The target was a bacterial Activator of Hsp90 ATPase homologue 1/2-like C-terminal domain-containing protein.

Target sequence: MTELTVNIDKVINASIERVFDAWLNPKMLSRFMKGMPDMSETDVEIDAREGGNFTFIMLLGDEKIPHTGKYLEISRPDRLVFTWASRYSVVDNSTVTLNFTKIDDNKSKISLSHVKFIDEEARSGHEGGWRCVLDKLNEVMR

Starting antibody Fv, numbered sequentially along each chain: VH: QITLKESGPTLVKPTQTLTLTCTVSGFSLTLYPVNWIRQPPGKALEWLGVIFFAGSTEYNAAFMSRLTITKDNSKNQVVLTMNNMDPVDTATYYCARFKDSLYPGGFKYWGQGTLVTVSS VL: DIQMTQSPSSLSASVGDRVTITCKASQDISYWLAWYQQKPGKAPKLLIYDASRRDTGVPDRFSGSGYGTDFTFTISSLQPEDIATYFCQQSETFPYTFGQGTKLEIK

This is the structural model for those sequences.
Amino acid sequence: MTELTVNIDKVINASIERVFDAWLNPKMLSRFMKGMPDMSETDVEIDAREGGNFTFIMLLGDEKIPHTGKYLEISRPDRLVFTWASRYSVVDNSTVTLNFTKIDDNKSKISLSHVKFIDEEARSGHEGGWRCVLDKLNEVMR
Amino acid sequence: QITLKESGPTLVKPTQTLTLTCTVSGFSLTLYPVNWIRQPPGKALEWLGVIFFAGSTEYNAAFMSRLTITKDNSKNQVVLTMNNMDPVDTATYYCARFKDSLYPGGFKYWGQGTLVTVSS
Amino acid sequence: DIQMTQSPSSLSASVGDRVTITCKASQDISYWLAWYQQKPGKAPKLLIYDASRRDTGVPDRFSGSGYGTDFTFTISSLQPEDIATYFCQQSETFPYTFGQGTKLEIK
């Protein structure tokens, strides 16, 4: 049985250190951690350490869409692993892995993997959300 | 099986208020937004508005002065109310849902549509 | 509001032909564009989302491309059942807006 996954590669026009650090910076996260183009800045609370928790409340008008997780691995600047839960994801052990690769001093690649979706609808929706997040990250990094 | 079905009057007189009900099945209104979209005969589709899972709305500014979208989660119903109907509002009215819950990648699920004619 | 302009407004082609329809947005919409098929008396059917991704069950002959303001929809080998009106739709910002459509006929 094939496991349902999201796999996205994205080139970001910034150094690997800047790109990695943005994922652990509340002010940066509030600007790029958005699953839709029309969302305002996300409410972010994080404990940026292995075993630390986070809460991202995405805001679309008056709608609040909470996302929670726990940092499993923080290996600067190469790798970030965390759990991901919302009302729309596979509950409890949904896992996101980010691998960061240096291209040059002003370009990096993120390889995003998200695993353990309950069905294709959840997988497809999260793929769309992550593509939006990564697009916003590249905008913010300029 | 995901379905949406529009119901309500098919003939409305000018100045009257139109009320259409979208009855949904196979998904929860507490998880998925529902949109109203209309198509005048022979013309492009026009997006009217959306009601989100917690009940907030977004309306097309061209219609927002006379448009209200509400819902009843327990009855699986979304209601469109449009005041002061005019013959130019003659159209097939659809309720529709995104392919995914929050991702607006496209409207995959549509009702069959109901033609509303506005004339004296 | 973002205006979506399609070209051409109508098109005749033979079975087996390659058909191309374009859609131009009045401002940058990134990849937030969908393509639909609509047959007379029916609701629209989603074919392509995110500019280039086929929805589940959509035949491989349908494809989309583009980014920013200029988008293309292609039917690689036209089939008799493809007679329909085709239109684009942007979802980058409210209000969501639709192209006026391209009526496709088989000659």

All structures and binding outcomes here were predicted by computation, and none was measured in an experiment.

The first step put isoleucine in place of heavy-chain Phe52, a CDR-H2 residue whose ring rested against Leu60 and Glu63 in the target's strands. The predicted interface was far less stable, so the starting design remained the current lead. The variant could not be placed reliably on the target, which left no contacts to explain the drop.

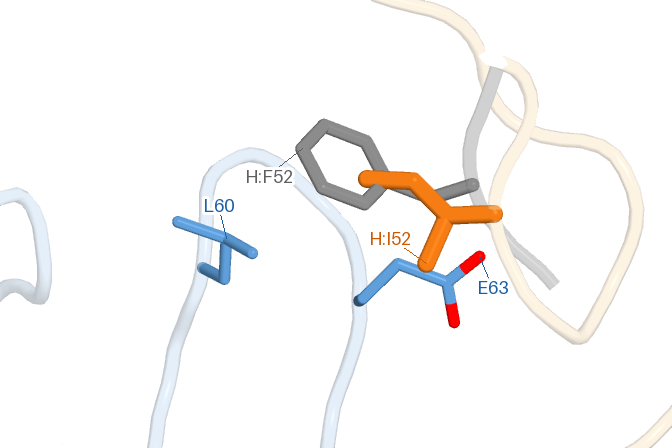
Isoleucine (orange) in place of heavy-chain Phe52 (gray), with the target's Leu60 and Glu63 in blue. In every panel, a dashed line is a polar contact in that particular model; the discussion ignores those that don't recur across predictions.

Next came leucine in place of the same heavy-chain Phe52. This variant was predicted to bind more tightly and became the current lead. Leucine kept the contacts with target Leu60 and Glu63, while light-chain Tyr31 shifted its hydrogen bonding from the target's backbone to its Asp135. Leucine and isoleucine are equal in size and both hydrophobic, so shape probably separated them: isoleucine branches right beside the backbone, whereas leucine and phenylalanine branch one carbon farther out.

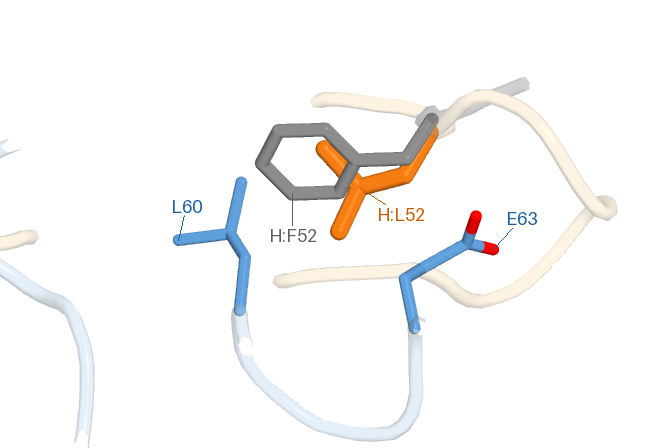
Leucine in place of heavy-chain Phe52, with target Leu60 and Glu63.

The third step paired tyrosine in place of light-chain Trp32 with lysine in place of light-chain Thr93. The tryptophan, in CDR-L1, had lain against target Pro37 and Cys132, and the threonine, in CDR-L3, had hydrogen-bonded to target Asp38. Computed affinity rose above that of the current lead, and both changes were kept. Tyrosine held on to Pro37, lysine only grazed Asp38, and light-chain Tyr31 regained its hydrogen bonds to the backbone of target Arg131 and Cys132. The smaller ring may have fitted better, but this step alone could not credit either change.

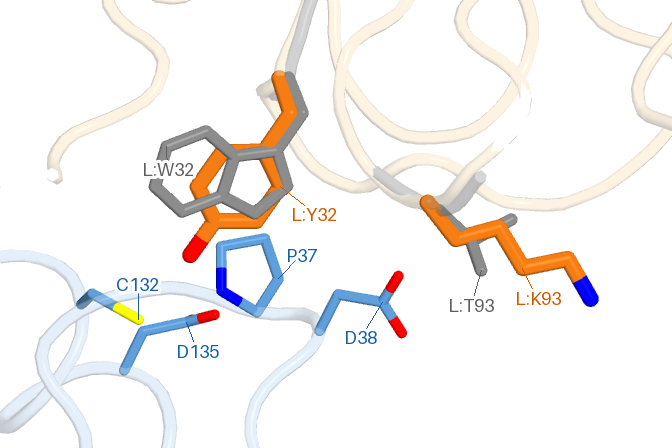
Tyrosine and lysine in place of light-chain Trp32 and Thr93, with target Pro37, Asp38, Cys132 and Asp135.

Leucine then went in place of heavy-chain Pro33, a CDR-H1 residue with no lasting contact with the target. The takeaway was a large improvement in predicted binding, and the change was carried forward. Leucine made no steady contact either, but other heavy-chain residues gained some: Leu102 met target Met36, Tyr103 met target Gly125, and Tyr109 hydrogen-bonded to target Glu121. Some backbone hydrogen bonds to target Glu63 were lost. The benefit was presumably indirect, perhaps because removing a rigid proline let the nearby loops settle differently.

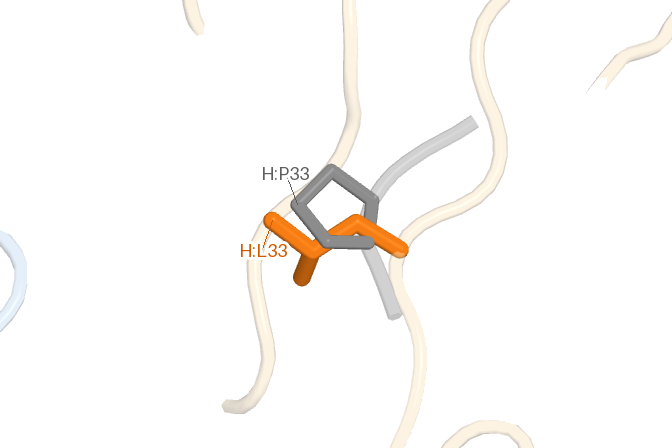
Leucine in place of heavy-chain Pro33, with no target residue near enough to draw.

The fifth step tried tryptophan in place of heavy-chain Tyr109, the CDR-H3 residue now hydrogen-bonded to target Glu121. The tryptophan form was predicted to perform on a par with the current lead and was not adopted. It only brushed Glu121, suggesting that the lost hydrogen bond had been worth little.

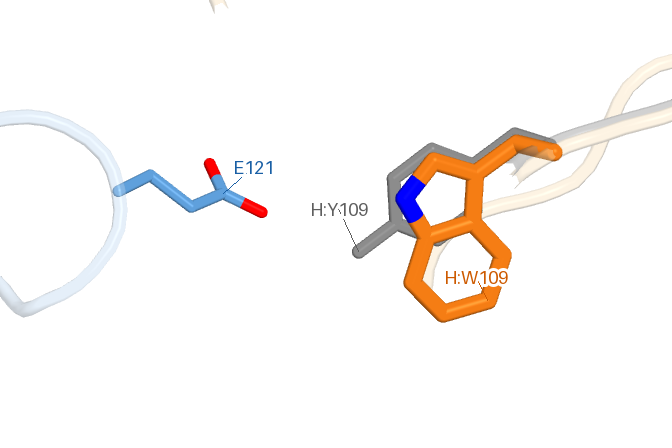
Tryptophan in place of heavy-chain Tyr109, with target Glu121.

Valine in place of heavy-chain Tyr109 swapped that same partner of target Glu121 for a small, nonpolar side chain. The modelled interface was about as stable as before, and tyrosine stayed. Valine had no steady hold on the target, so this position appeared to tolerate very different sizes, with or without a hydrogen bond.

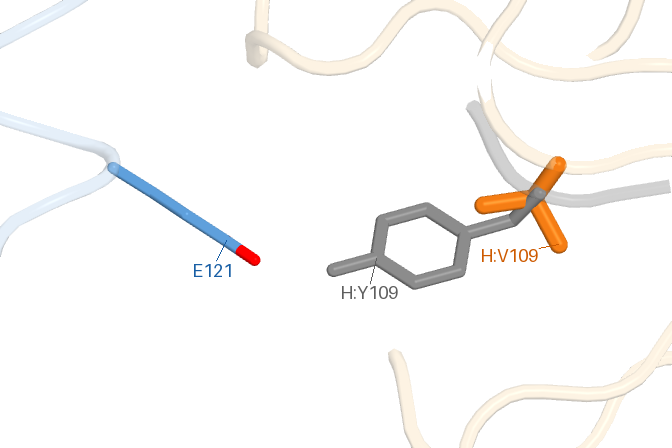
Valine in place of heavy-chain Tyr109, with target Glu121.

The seventh step put asparagine in place of light-chain Tyr32, whose ring sat against target Pro37. The variant was predicted to be a far looser binder than the current lead and was dropped. Asparagine scarcely reached the proline, and the losses spread to the heavy chain, including Arg97's salt bridge with target Glu121. Neighboring CDR-L1 residues gained hydrogen bonds, but these apparently could not replace an aromatic face, which is a natural partner for a proline ring.

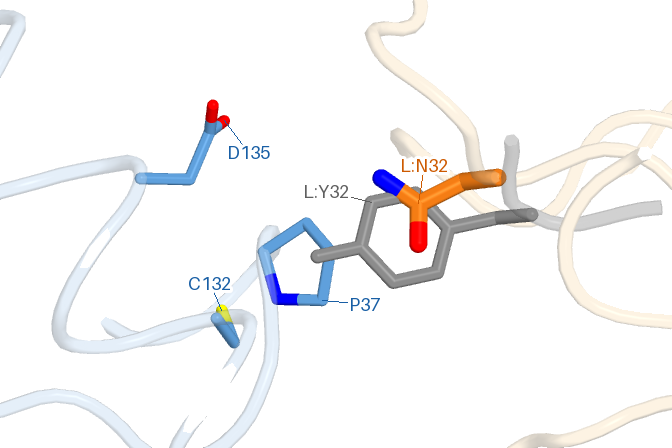
Asparagine in place of light-chain Tyr32, with target Pro37, Cys132 and Asp135.

In CDR-H3, serine went in place of heavy-chain Lys99, which had hydrogen-bonded to Ser124 on a target helix. Expected affinity stood level with that of the current lead, so lysine remained. The new serine lay against target Glu121, and light-chain Arg53 picked up a salt bridge with target Glu127. Either these offset the lost bond, or it had contributed little.

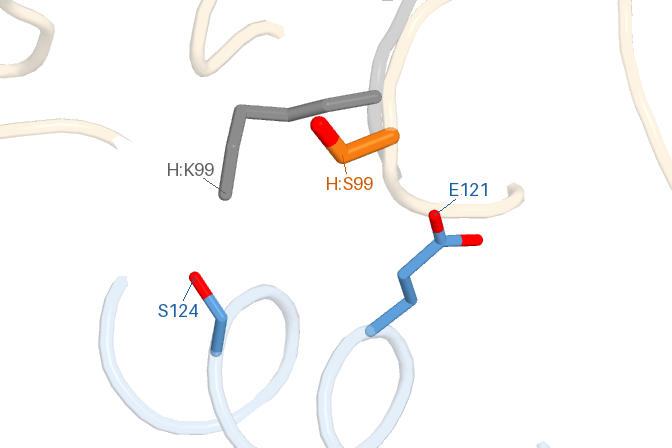
Serine in place of heavy-chain Lys99, with target Glu121 and Ser124.

The ninth step put tryptophan back in place of light-chain Tyr32, the partner of target Pro37, while keeping light-chain Lys93. Predicted binding deteriorated sharply, and tyrosine was retained. Tryptophan touched both Pro37 and Cys132 on the target, but light-chain Lys93 and Phe94 lost their respective contacts with target Asp38 and Leu60. The bulkier ring may have nudged its neighbors out of position. Together with the asparagine result, this pointed to a site suited to a medium-sized aromatic.

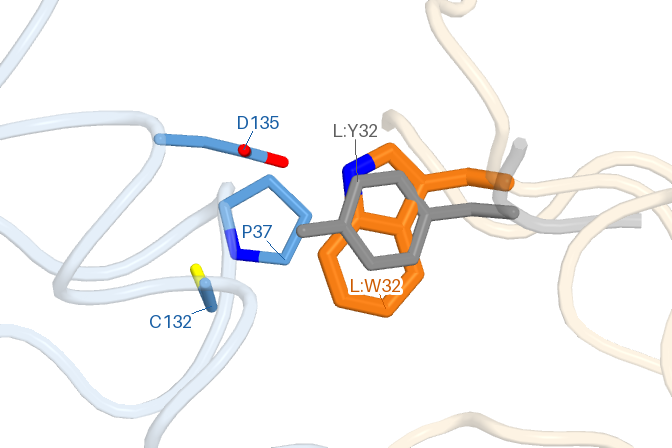
Tryptophan in place of light-chain Tyr32, with target Pro37, Cys132 and Asp135.

The next step combined leucine in place of heavy-chain Phe53 with threonine in place of light-chain Lys93. The phenylalanine, in CDR-H2, had spanned target Glu63, Arg87 and Tyr88, its backbone hydrogen-bonded to Glu63, while the lysine had leaned on target Asp38. In the predictions this form performed worse than the current lead, and neither change was kept. Leucine retained only Tyr88, and threonine hardly met Asp38. Losing the broad ring was a plausible cause, though the effects of the two changes could not be separated.

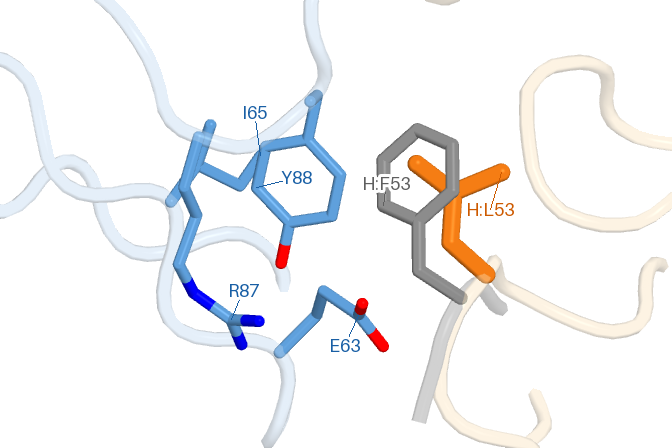
Leucine in place of heavy-chain Phe53, with target Glu63, Ile65, Arg87 and Tyr88.

Lysine was then tried in place of heavy-chain Arg97, which formed a salt bridge from the base of CDR-H3 to target Glu121. The computed interface was about as stable as before, and arginine stayed. The shorter lysine kept the positive charge but lost the bridge. New contacts from heavy-chain Leu31 and Tyr32 to target Tyr88 may have compensated.

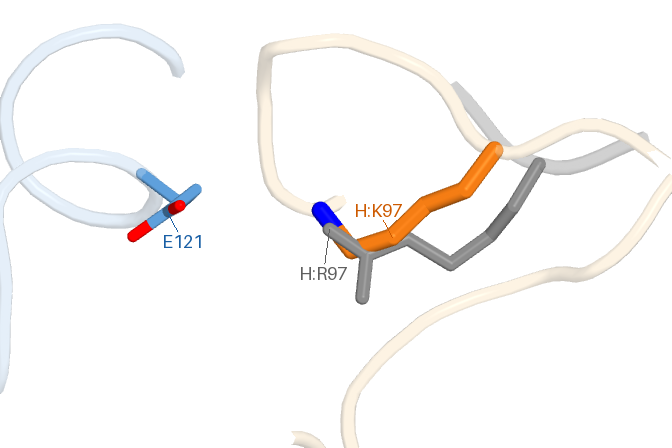
Lysine in place of heavy-chain Arg97, with target Glu121.

The twelfth step put isoleucine in place of heavy-chain Glu58, a CDR-H2 residue that only skimmed target Gly61 and Asp62. The result was a tighter predicted binder, which became the current lead. Isoleucine settled against target Leu60, the residue already touched by heavy-chain Leu52, and heavy-chain Leu102 gained contact with target Met39. The change probably helped by extending a hydrophobic patch, and perhaps also by removing a negative charge near the acidic Asp62.

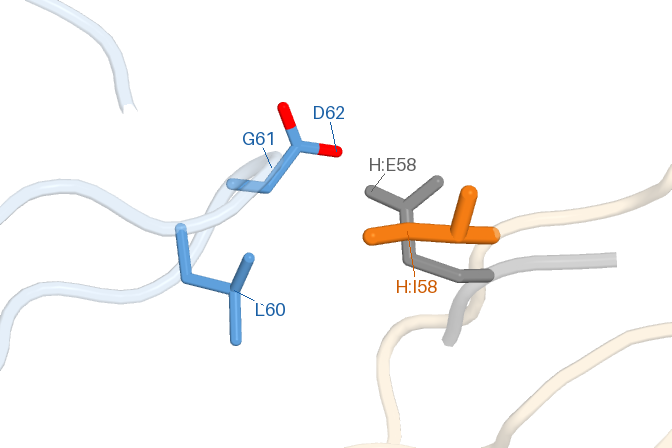
Isoleucine in place of heavy-chain Glu58, with target Leu60, Gly61 and Asp62.

Leucine followed in place of heavy-chain Lys99, which was still hydrogen-bonded to target Ser124. Predicted affinity was roughly level with that of the current lead, and the change was set aside. Leucine made only glancing contact with Ser124. Since serine had also been tolerated here, neither the charge nor the hydrogen bond seemed essential.

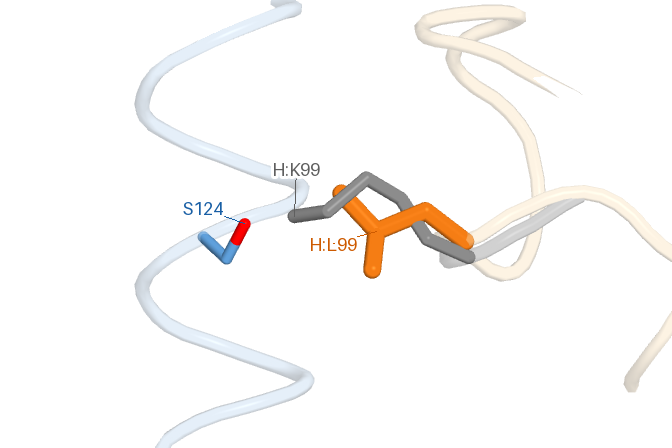
Leucine in place of heavy-chain Lys99, with target Ser124.

In CDR-L3, aspartate went in place of light-chain Glu92, which sat at the fringe of target Pro37, Asp38 and Lys136. Modelled binding held steady, and glutamate remained. Aspartate had the same charge and the same faint contacts, so shortening this side chain probably altered little that mattered.

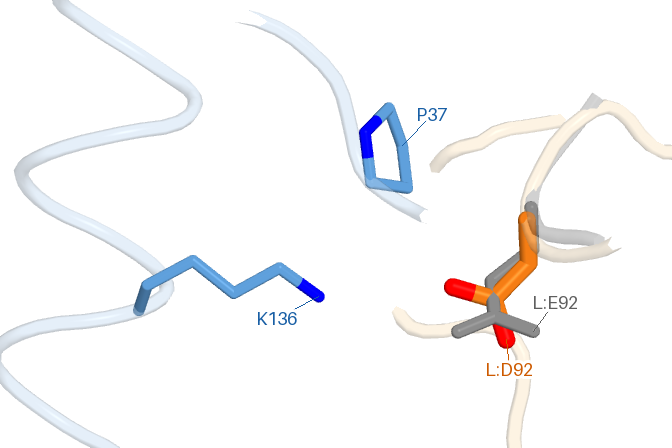
Aspartate in place of light-chain Glu92, with target Pro37 and Lys136.

The fifteenth step joined histidine in place of heavy-chain Tyr103 with arginine in place of light-chain Tyr32. The heavy-chain tyrosine, in CDR-H3, had covered Gly128 on a target helix, while the light-chain one by now touched the target's Pro37 and Cys132 and hydrogen-bonded to its Asp135. This form was predicted to perform far worse than the current lead and was discarded.

The local contacts did not explain the drop. Histidine stayed on Gly128 and hydrogen-bonded to its backbone, and arginine kept the packing while forming a salt bridge with Asp135. Elsewhere, however, heavy-chain Lys99 and Asp100 lost hydrogen bonds to the helix. Burying more polar side chains may have cost more than their new bonds repaid, but neither change could be singled out.

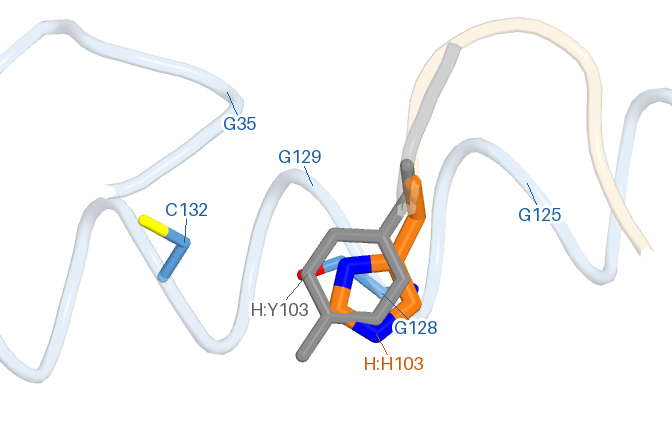
Histidine in place of heavy-chain Tyr103, with target Gly35, Gly125, Gly128, Gly129 and Cys132.

The best design overall was the one from the twelfth step, carrying heavy-chain Leu33, Leu52 and Ile58 with light-chain Tyr32 and Lys93. Its interface was modelled with confidence, and it was predicted to bind far better than the starting antibody.

Final sequence: VH: QITLKESGPTLVKPTQTLTLTCTVSGFSLTLYLVNWIRQPPGKALEWLGVILFAGSTIYNAAFMSRLTITKDNSKNQVVLTMNNMDPVDTATYYCARFKDSLYPGGFKYWGQGTLVTVSS VL: DIQMTQSPSSLSASVGDRVTITCKASQDISYYLAWYQQKPGKAPKLLIYDASRRDTGVPDRFSGSGYGTDFTFTISSLQPEDIATYFCQQSEKFPYTFGQGTKLEIK

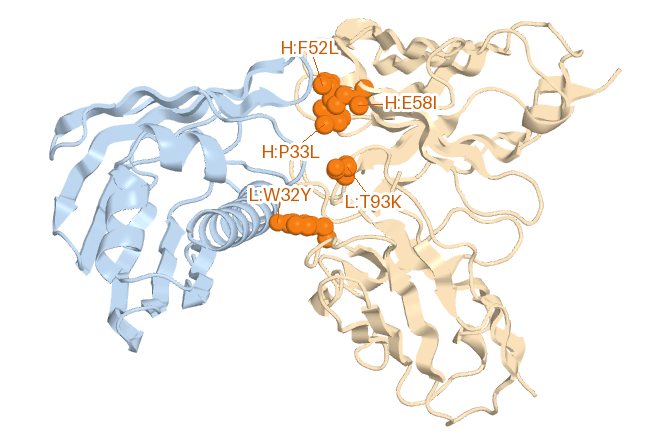
The final complex, with the target in pale blue, the binder in pale orange and side chains that differ from the start as orange spheres.

Against this target, the predictions favored well-fitted hydrophobic side chains around its Leu60: leucine at heavy-chain position 52 and isoleucine at heavy-chain position 58. They strongly favored tyrosine at light-chain position 32, against target Pro37, and leucine over proline at heavy-chain position 33, despite its lack of direct contact. Heavy-chain Phe53 and Tyr103 and light-chain Lys93 looked worth keeping, although each was only changed as part of a pair. Heavy-chain Asp100 and Leu102 and light-chain Tyr31 and Phe94 also carried the modelled interface but were never varied.

Heavy-chain positions 97, 99 and 109 and light-chain position 92 accepted the alternatives tried without any clear gain. What the predictions most clearly advised against was isoleucine at heavy-chain position 52, and either small, polar asparagine or bulky tryptophan at light-chain position 32. On the whole, they favored a side chain of fitting size and shape over one that merely offered another hydrogen bond or salt bridge.